A methionine, flanked by a glutamine and a leucine, sits in a loop of the target, an antibiotic biosynthesis monooxygenase family protein from Gammaproteobacteria. A 74-residue minibinder was varied against this protein, and each design was compared with the running best. All structures and binding effects described here were inferred by computation, not observed.

Target sequence: MIAVIYRSYVEPEKENHYMQLWKTIANYFVEYRGAIGSSLHKTQEGYWLVYSRWTDQETRDKSWPSDDEPSQMLPENIRHAITEIKKCVDQSRKFPEICMEIKDDLLVGV

Starting binder: QKNLNEVNYKGFTLKGVIHFLRSELLEEDAERIAEIAERMMEAGALESREGADKFEAEILRRVREAKARRAAQQ

Structure prediction before any mutation:
Amino acid sequence: MIAVIYRSYVEPEKENHYMQLWKTIANYFVEYRGAIGSSLHKTQEGYWLVYSRWTDQETRDKSWPSDDEPSQMLPENIRHAITEIKKCVDQSRKFPEICMEIKDDLLVGV
Amino acid sequence: QKNLNEVNYKGFTLKGVIHFLRSELLEEDAERIAEIAERMMEAGALESREGADKFEAEILRRVREAKARRAAQQ
């Protein structure tokens, strides 16, 4: 099992919209595209961080779109959400992804 | 029957394809195309990038044809 961290600066006025769009997309990928799960964080530094889990790197690479345009075989509301979430993010300040092998997991649910 | 949640190239799963078809088409058309999509996936369409591209193109073509047929009936 692997984890991937990706980070974004979100325009302050668009933070609630970003959260709603992220939830819509994340839930869809868990239900229909083989994601295990994810969690969304706003850091004290002011950027947003997603922690996401996949079975392995091959599964993630196979499931992740190869380009920036959403697939035409995604439902219209999901294609729209993917397009709109990019508008919430400051594209001039990008972070590299962090890919990690999960060695142990002591997280407990609420 | 293949695992409905198995992930393949371009992130297609049978469950995801069926959900897409039902979001775009009337139930009868969606079910007909879903059977075709299932057979293509069982034949290994999604085991390569090229196969996944052809699968996507074929499914989208059938969706457009089904929509055009329904529009002509109005």

The starting binder could not be placed reliably on the target. Below, residues belong to the binder unless identified as the target's.

## Design 1

The variant with F20W, R49K and I59D was predicted to bind worse than the starting binder. It enlarged an aromatic residue in helix 1 and, in helix 3, exchanged one positive residue for another and put a charge in place of a hydrocarbon side chain. No dependable complex emerged to explain the loss.

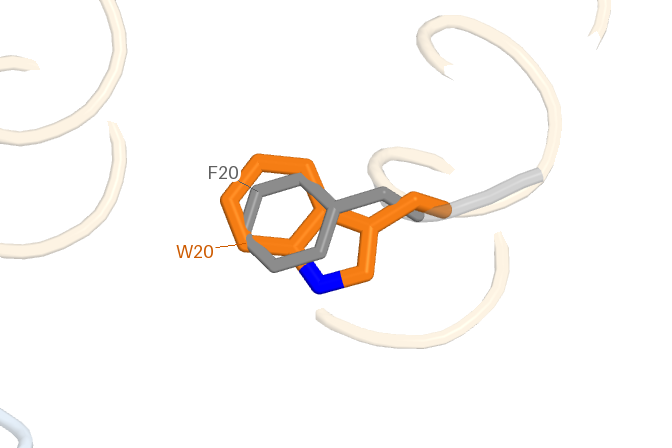
F20W, with the old binder laid onto the new pose and no target residue near enough to draw; close-ups show old side chains in gray, new ones in orange and target residues in blue. Dashes in these pictures mark polar contacts in a single prediction; the description keeps to bonds found in a majority of the models.

## Design 2

The N5R, F12D and F20L variant was expected to lose affinity. It added charges to the N-terminal loop and removed aromatic rings from that loop and helix 1. Its placement remained uncertain.

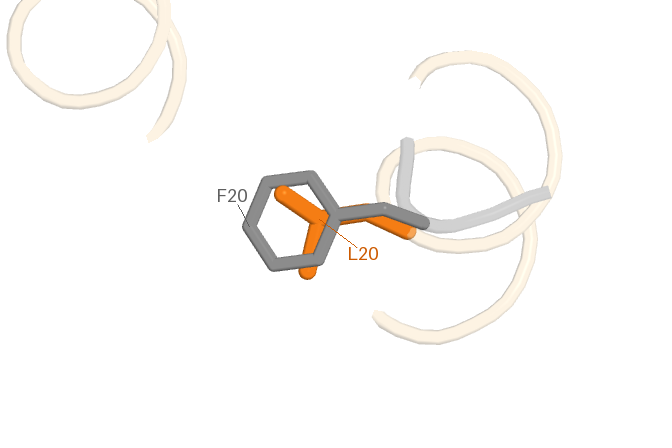
F20L, with the old binder laid onto the new pose and no target residue within drawing range.

## Design 3

With G16R and R49H, predicted binding went down. A long, charged side chain replaced glycine in helix 1, and helix 3 lost an arginine, but there were no trustworthy contacts to interpret.

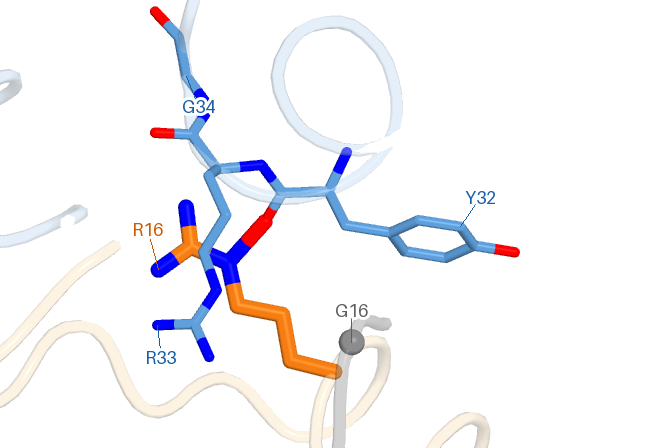
G16R with target Y32, R33 and G34.

## Design 4

Applied to this binder, E24K and E56I were predicted to be detrimental. They removed acidic side chains from helices 1 and 3, and the binder again found no definite position.

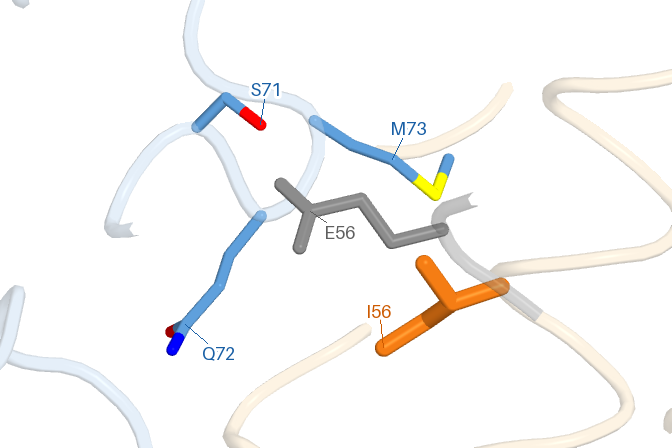
E56I with target S71, Q72 and M73.

## Design 5

When V17I and F20L were introduced, the modelled complex was about as strong as before. Both kept helix 1 hydrophobic, but with neither version reliably docked, the tie said little about the interface. The starting binder remained the running best.

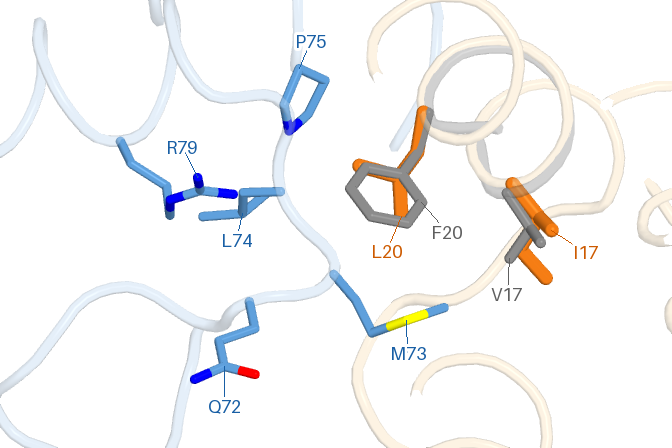
F20L and V17I with target Q72, M73, L74, P75 and R79.

## Design 6

The computed outcome of V7F, K15Y and I59V was a loss. Aromatic rings entered the loop and helix 1, while a side chain in helix 3 was shortened. The binding mode stayed unresolved, as did the cause.

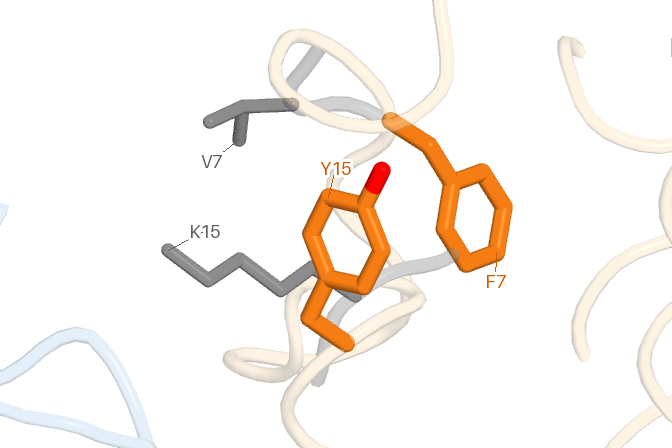
V7F and K15Y, with the old binder laid onto the new pose and no target residue close enough to appear.

## Design 7

The variant carrying F12Y and G16S was predicted to bind better, and it became the running best. A well-defined complex now appeared. In the loop, Y12 lay against target R33 and M73 and formed hydrogen bonds with target S71 and the backbone of target Q72 and M73. In helix 1, S16 rested against target Y32.

Tyrosine keeps the ring of phenylalanine and adds a hydroxyl, which plausibly suited a place where nonpolar surface adjoined backbone polar groups. Serine also offered a small contact surface that glycine lacked, so the credit could not be divided.

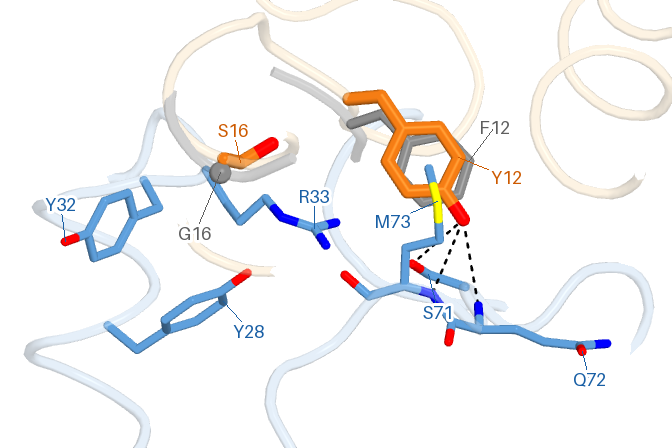
F12Y and G16S with target Y28, Y32, R33, S71, Q72 and M73.

## Design 8

The S16W and F20M variant was expected to lose a great deal of affinity. S16 had met target Y32, and F20 had covered target M73 and L74; afterwards the binder had no reliable placement. Tryptophan may have been too large for the space, or flexible methionine a poor replacement for a flat ring.

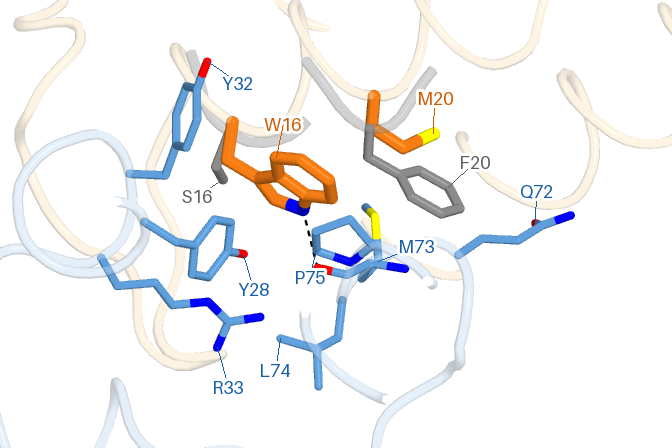
S16W and F20M with target Y28, Y32, R33, Q72, M73, L74 and P75.

## Design 9

With K10G, H19F and F20Y, predicted binding fell steeply. The backbone of K10 had hydrogen-bonded to target R33 and K62, H19 had nestled against target Y28, Y32 and P75, and F20 against target M73 and L74. The defined complex was lost. Glycine can make the same backbone bonds, but its flexibility may have loosened the loop; the altered rings could also have contributed.

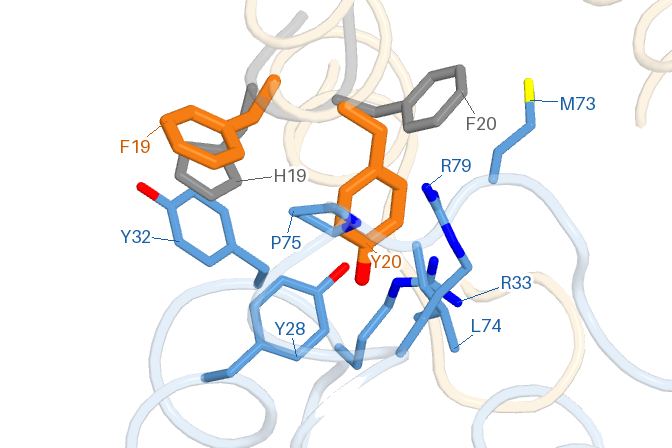
F20Y and H19F, with the variant laid onto the earlier design's pose, beside target Y28, Y32, R33, M73, L74, P75 and R79.

## Design 10

V7E and G11L were predicted to be detrimental to binding. V7 had contacted target T59, K62 and S63, while the backbone of G11 had bonded to target R33 and K62. Neither replacement kept a lasting contact, and the binder shifted. K10 lost its bond to target R33, and Y12 its bonds to target S71 and Q72. New contacts, of N5 with target D56 and Y12 with target Y32 and G34, apparently did not compensate.

Glycine permits close approaches and backbone angles that leucine disfavors, which could explain the shift, although the new charge at position 7 might as well.

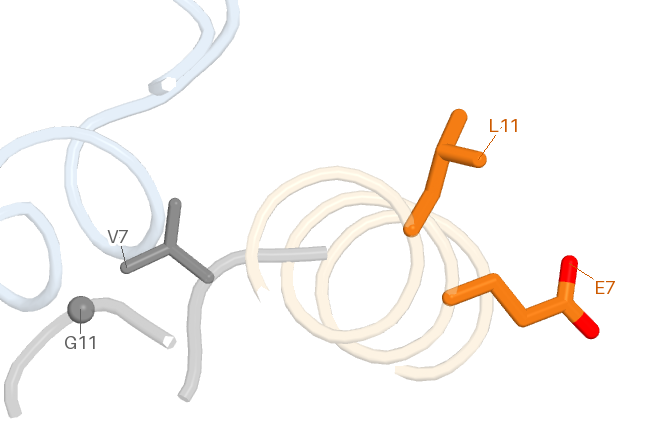
V7E and G11L, with the old binder laid onto the new pose and no target residue near enough to draw.

## Design 11

When K10Y, S16G and F20E were introduced, the modelled complex was weaker. Its geometry became uncertain, leaving no assurance of the backbone bonds at position 10 or the contact between position 16 and target Y32. Glutamate put a charge where F20 had met the nonpolar target M73 and L74, a likely but unisolated cost.

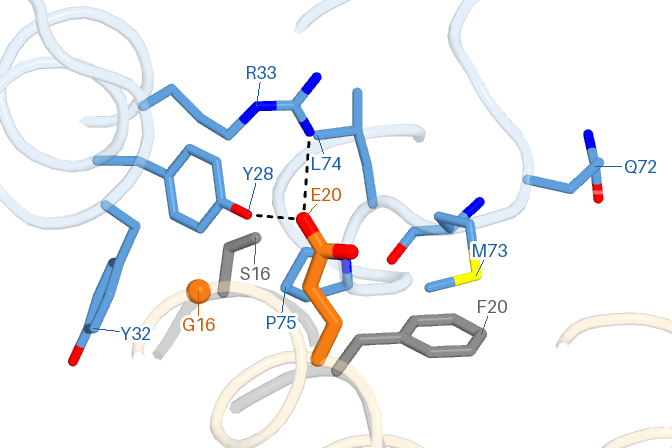
F20E and S16G with target Y28, Y32, R33, Q72, M73, L74 and P75.

## Design 12

The computed outcome of Y9R and H19F was a large loss. Y9 had leaned on target K62, and H19 on target Y28, Y32 and P75, but the variant could not be docked with confidence. Arginine may have been repelled by the target lysine, while phenylalanine gave up the polar nitrogens of histidine.

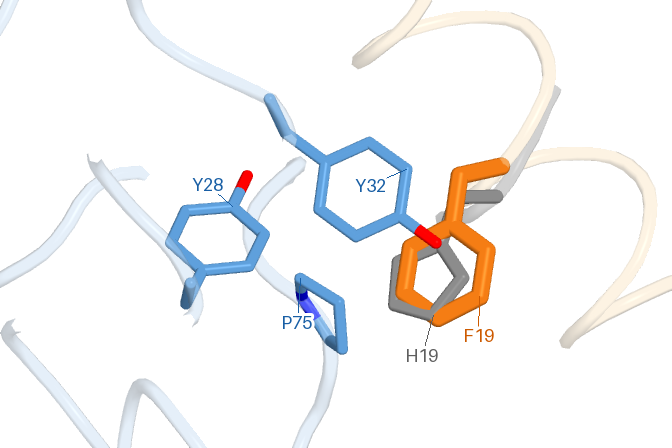
H19F with target Y28, Y32 and P75.

## Design 13

The variant with N8Y, R22K and E27D was predicted to bind far better, and all three substitutions were carried into the running best. Loop position 8 only grazed target K62, whether as asparagine or tyrosine. Positions 22 and 27, in helices 1 and 2, stayed out of regular contact and kept their charges.

Elsewhere, S16 gained a contact with target R33, and E56 a hydrogen bond to target Q72. An indirect effect on the binder's shape was possible, but the contacts at the substituted positions did not explain so large a gain.

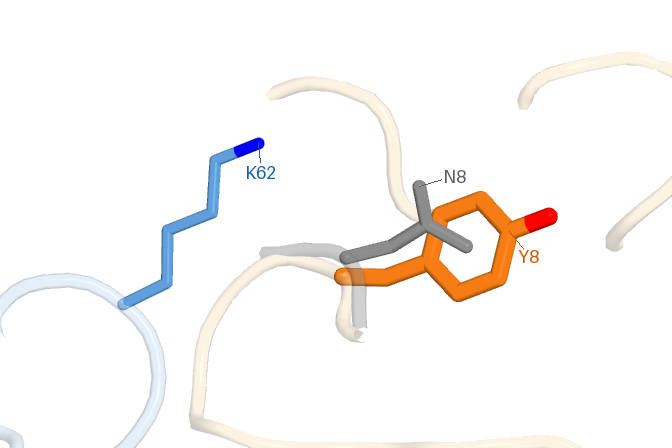
N8Y with target K62.

## Design 14

The T13W, R49K and F55Y variant was expected to lose much of its affinity. T13 had bonded to the backbone of target Y32 and touched target R33. In helix 3, R49 had formed a salt bridge with target E69, and F55 had lain against target M73. No credible complex remained. Replacing a small hydroxyl-bearing residue with tryptophan was the most drastic change, though the subtler two could not be excluded.

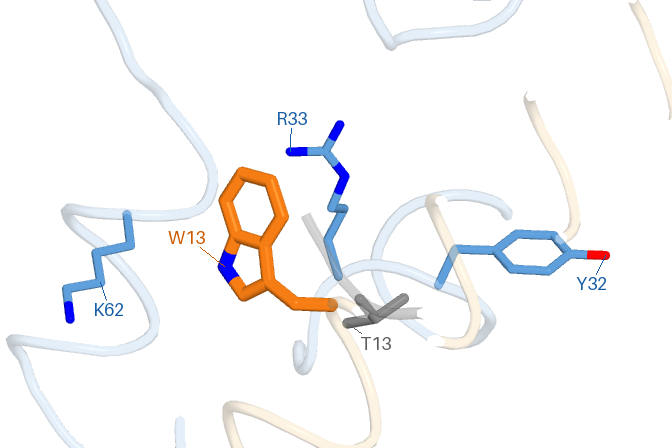
T13W with target Y32, R33 and K62.

## Design 15

With Y9P, K10R and Y12F, predicted binding went down. P9 sat more fully against target K62 than Y9 had, while R10 kept the backbone bond to target R33 but lost that to target K62. F12 still met target M73, but lost the contact with target R33 and the hydrogen bonds to target S71, Q72 and M73.

Helix 3 also changed partners. E56 traded its bond to target Q72 for one to target S71 and a contact with target M73, and R49 lost its salt bridge to target E69, although D53 escaped that residue's like charge. The pattern supported a role for the tyrosine hydroxyl without isolating it.

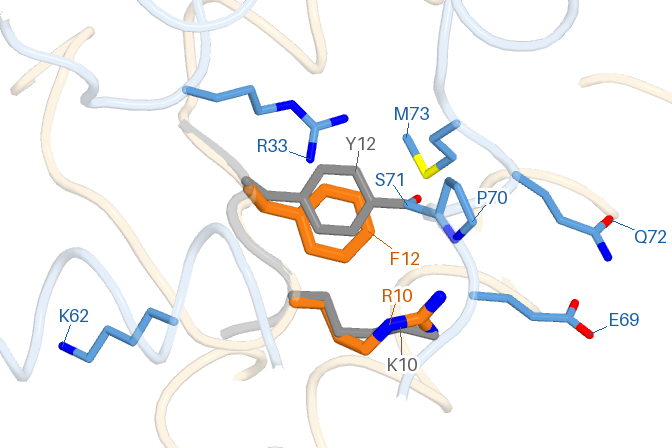
Y12F and K10R with target R33, K62, E69, P70, S71, Q72 and M73.

## Design 16

Applied together, S16G, H19F and F20Y were predicted to be detrimental. G16 merely brushed target Y32, whereas serine had contacted both target Y32 and R33. F19 stayed against target Y32 and P75 and reached target Y28, but lost the hydrogen bond from histidine to target Y32. Y20 retained target M73 and L74 and added target P75.

Nearby, K15 lost its bond to the backbone of target E31. Y12 lost its contact with target R33 and its bond to target S71, which it now simply touched while the K10 backbone bonded there. The wider aromatic contact seemed not to repay these losses.

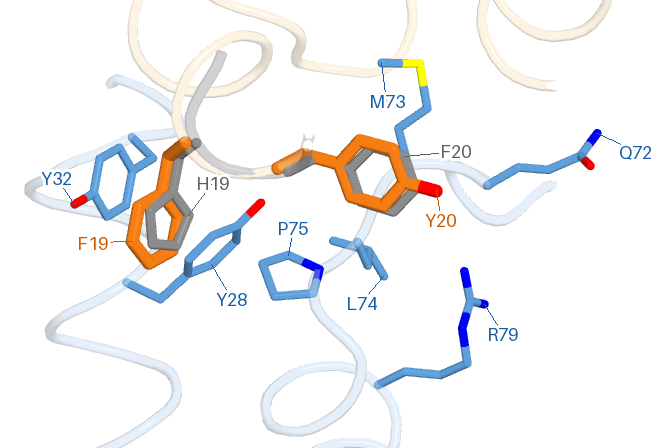
F20Y and H19F with target Y28, Y32, Q72, M73, L74, P75 and R79.

## Design 17

When K15V and F20L were introduced, the modelled complex was much weaker. K15 had lain along target E31 and Y32, engaging target E31 through a salt bridge and a bond to its backbone. Valine lacks the necessary reach and charge, and leucine offered target M73 and L74 less surface than F20. Either could have cost the binder its defined position.

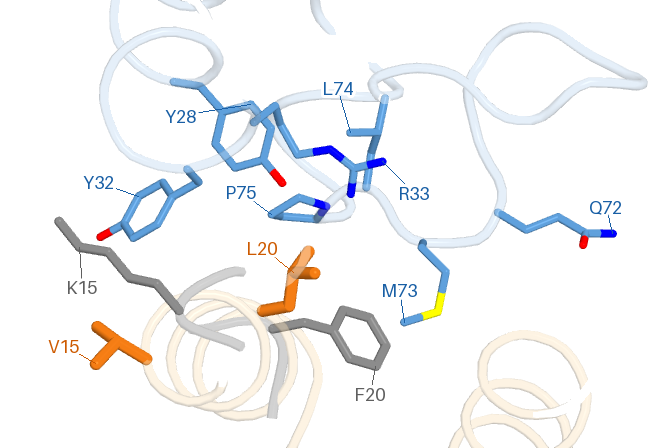
F20L and K15V with target Y28, Y32, R33, Q72, M73, L74 and P75.

## Design 18

The computed outcome of N5L, V7I and L60Y was essentially no change, and the running best stood. Position 5 still only skimmed target E31. I7 kept the contact with target T59 and added one with target G34 and a backbone bond to target K62. L60 had rested on target Q72 and M73; Y60 stayed against the methionine and hydrogen-bonded to its backbone and to target Q72.

Y9 and K10 also reached target P65, and Y12 settled against target Q72. However, G11 lost its bond to target K62, and Y12 its bonds to target S71 and Q72, so gains and losses may have cancelled.

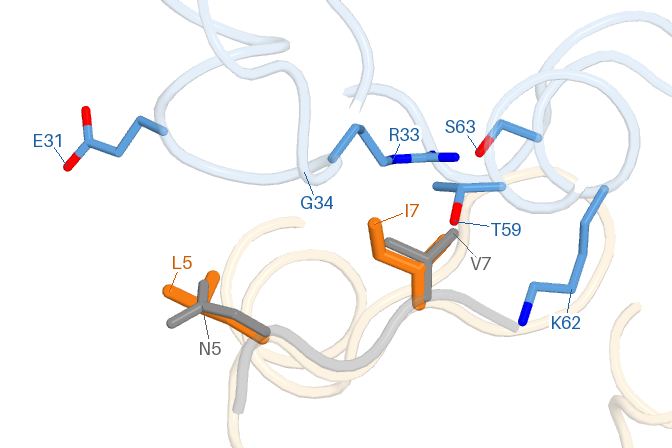
V7I and N5L with target E31, R33, G34, T59, K62 and S63.

## What the predictions favored

The best overall was design 13, which carried N8Y, F12Y, G16S, R22K and E27D. It had a confidently modelled interface and was predicted to bind far better than the starting binder.

Final binder: QKNLNEVYYKGYTLKSVIHFLKSELLDEDAERIAEIAERMMEAGALESREGADKFEAEILRRVREAKARRAAQQ

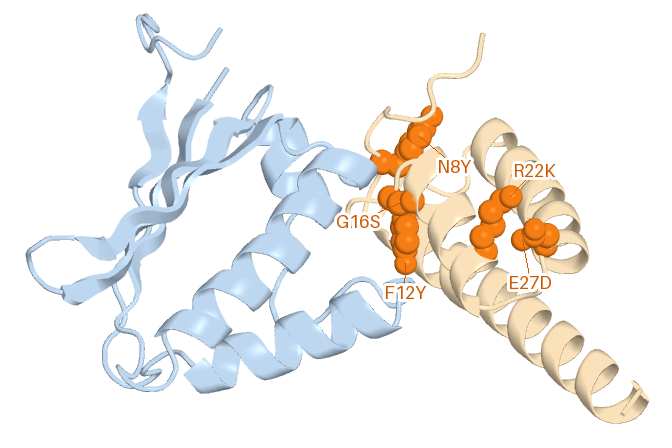
The whole final complex, with the target in pale blue, the binder in pale orange and side chains that differ from the start as orange spheres.

Because substitutions always came in groups, preferences at single positions remained inferences. The predictions favored a hydrophobic surround for target M73, supplied by V17, F20, F55, I59 and L60, with F20 also covering target L74. They favored tyrosine at position 12, with a ring to lie against target R33 and M73 and a hydroxyl for the target's S71–M73 stretch. The adjoining loop presented the backbones of K10 and G11 to target R33 and K62, and the small, polar T13 to the backbone of target Y32.

Along helix 1, the preferred side chains were a long, positive one at 15 for target E31, a small serine at 16 for target Y32 and R33, and a hydrogen-bonding ring at 19 for target Y32 and P75. E24 paired with target R79, R49 with target E69, and E56 hydrogen-bonded to target Q72, while D53 remained near the like charge of target E69.

The predictions disfavored designs that put bulk at positions 11, 13 or 16, placed negative charge at 7 or 20, or removed the polar groups at 12, 15 or 19. Added contacts brought no predicted benefit when the hydrogen bonds of the binder's loop were given up in exchange.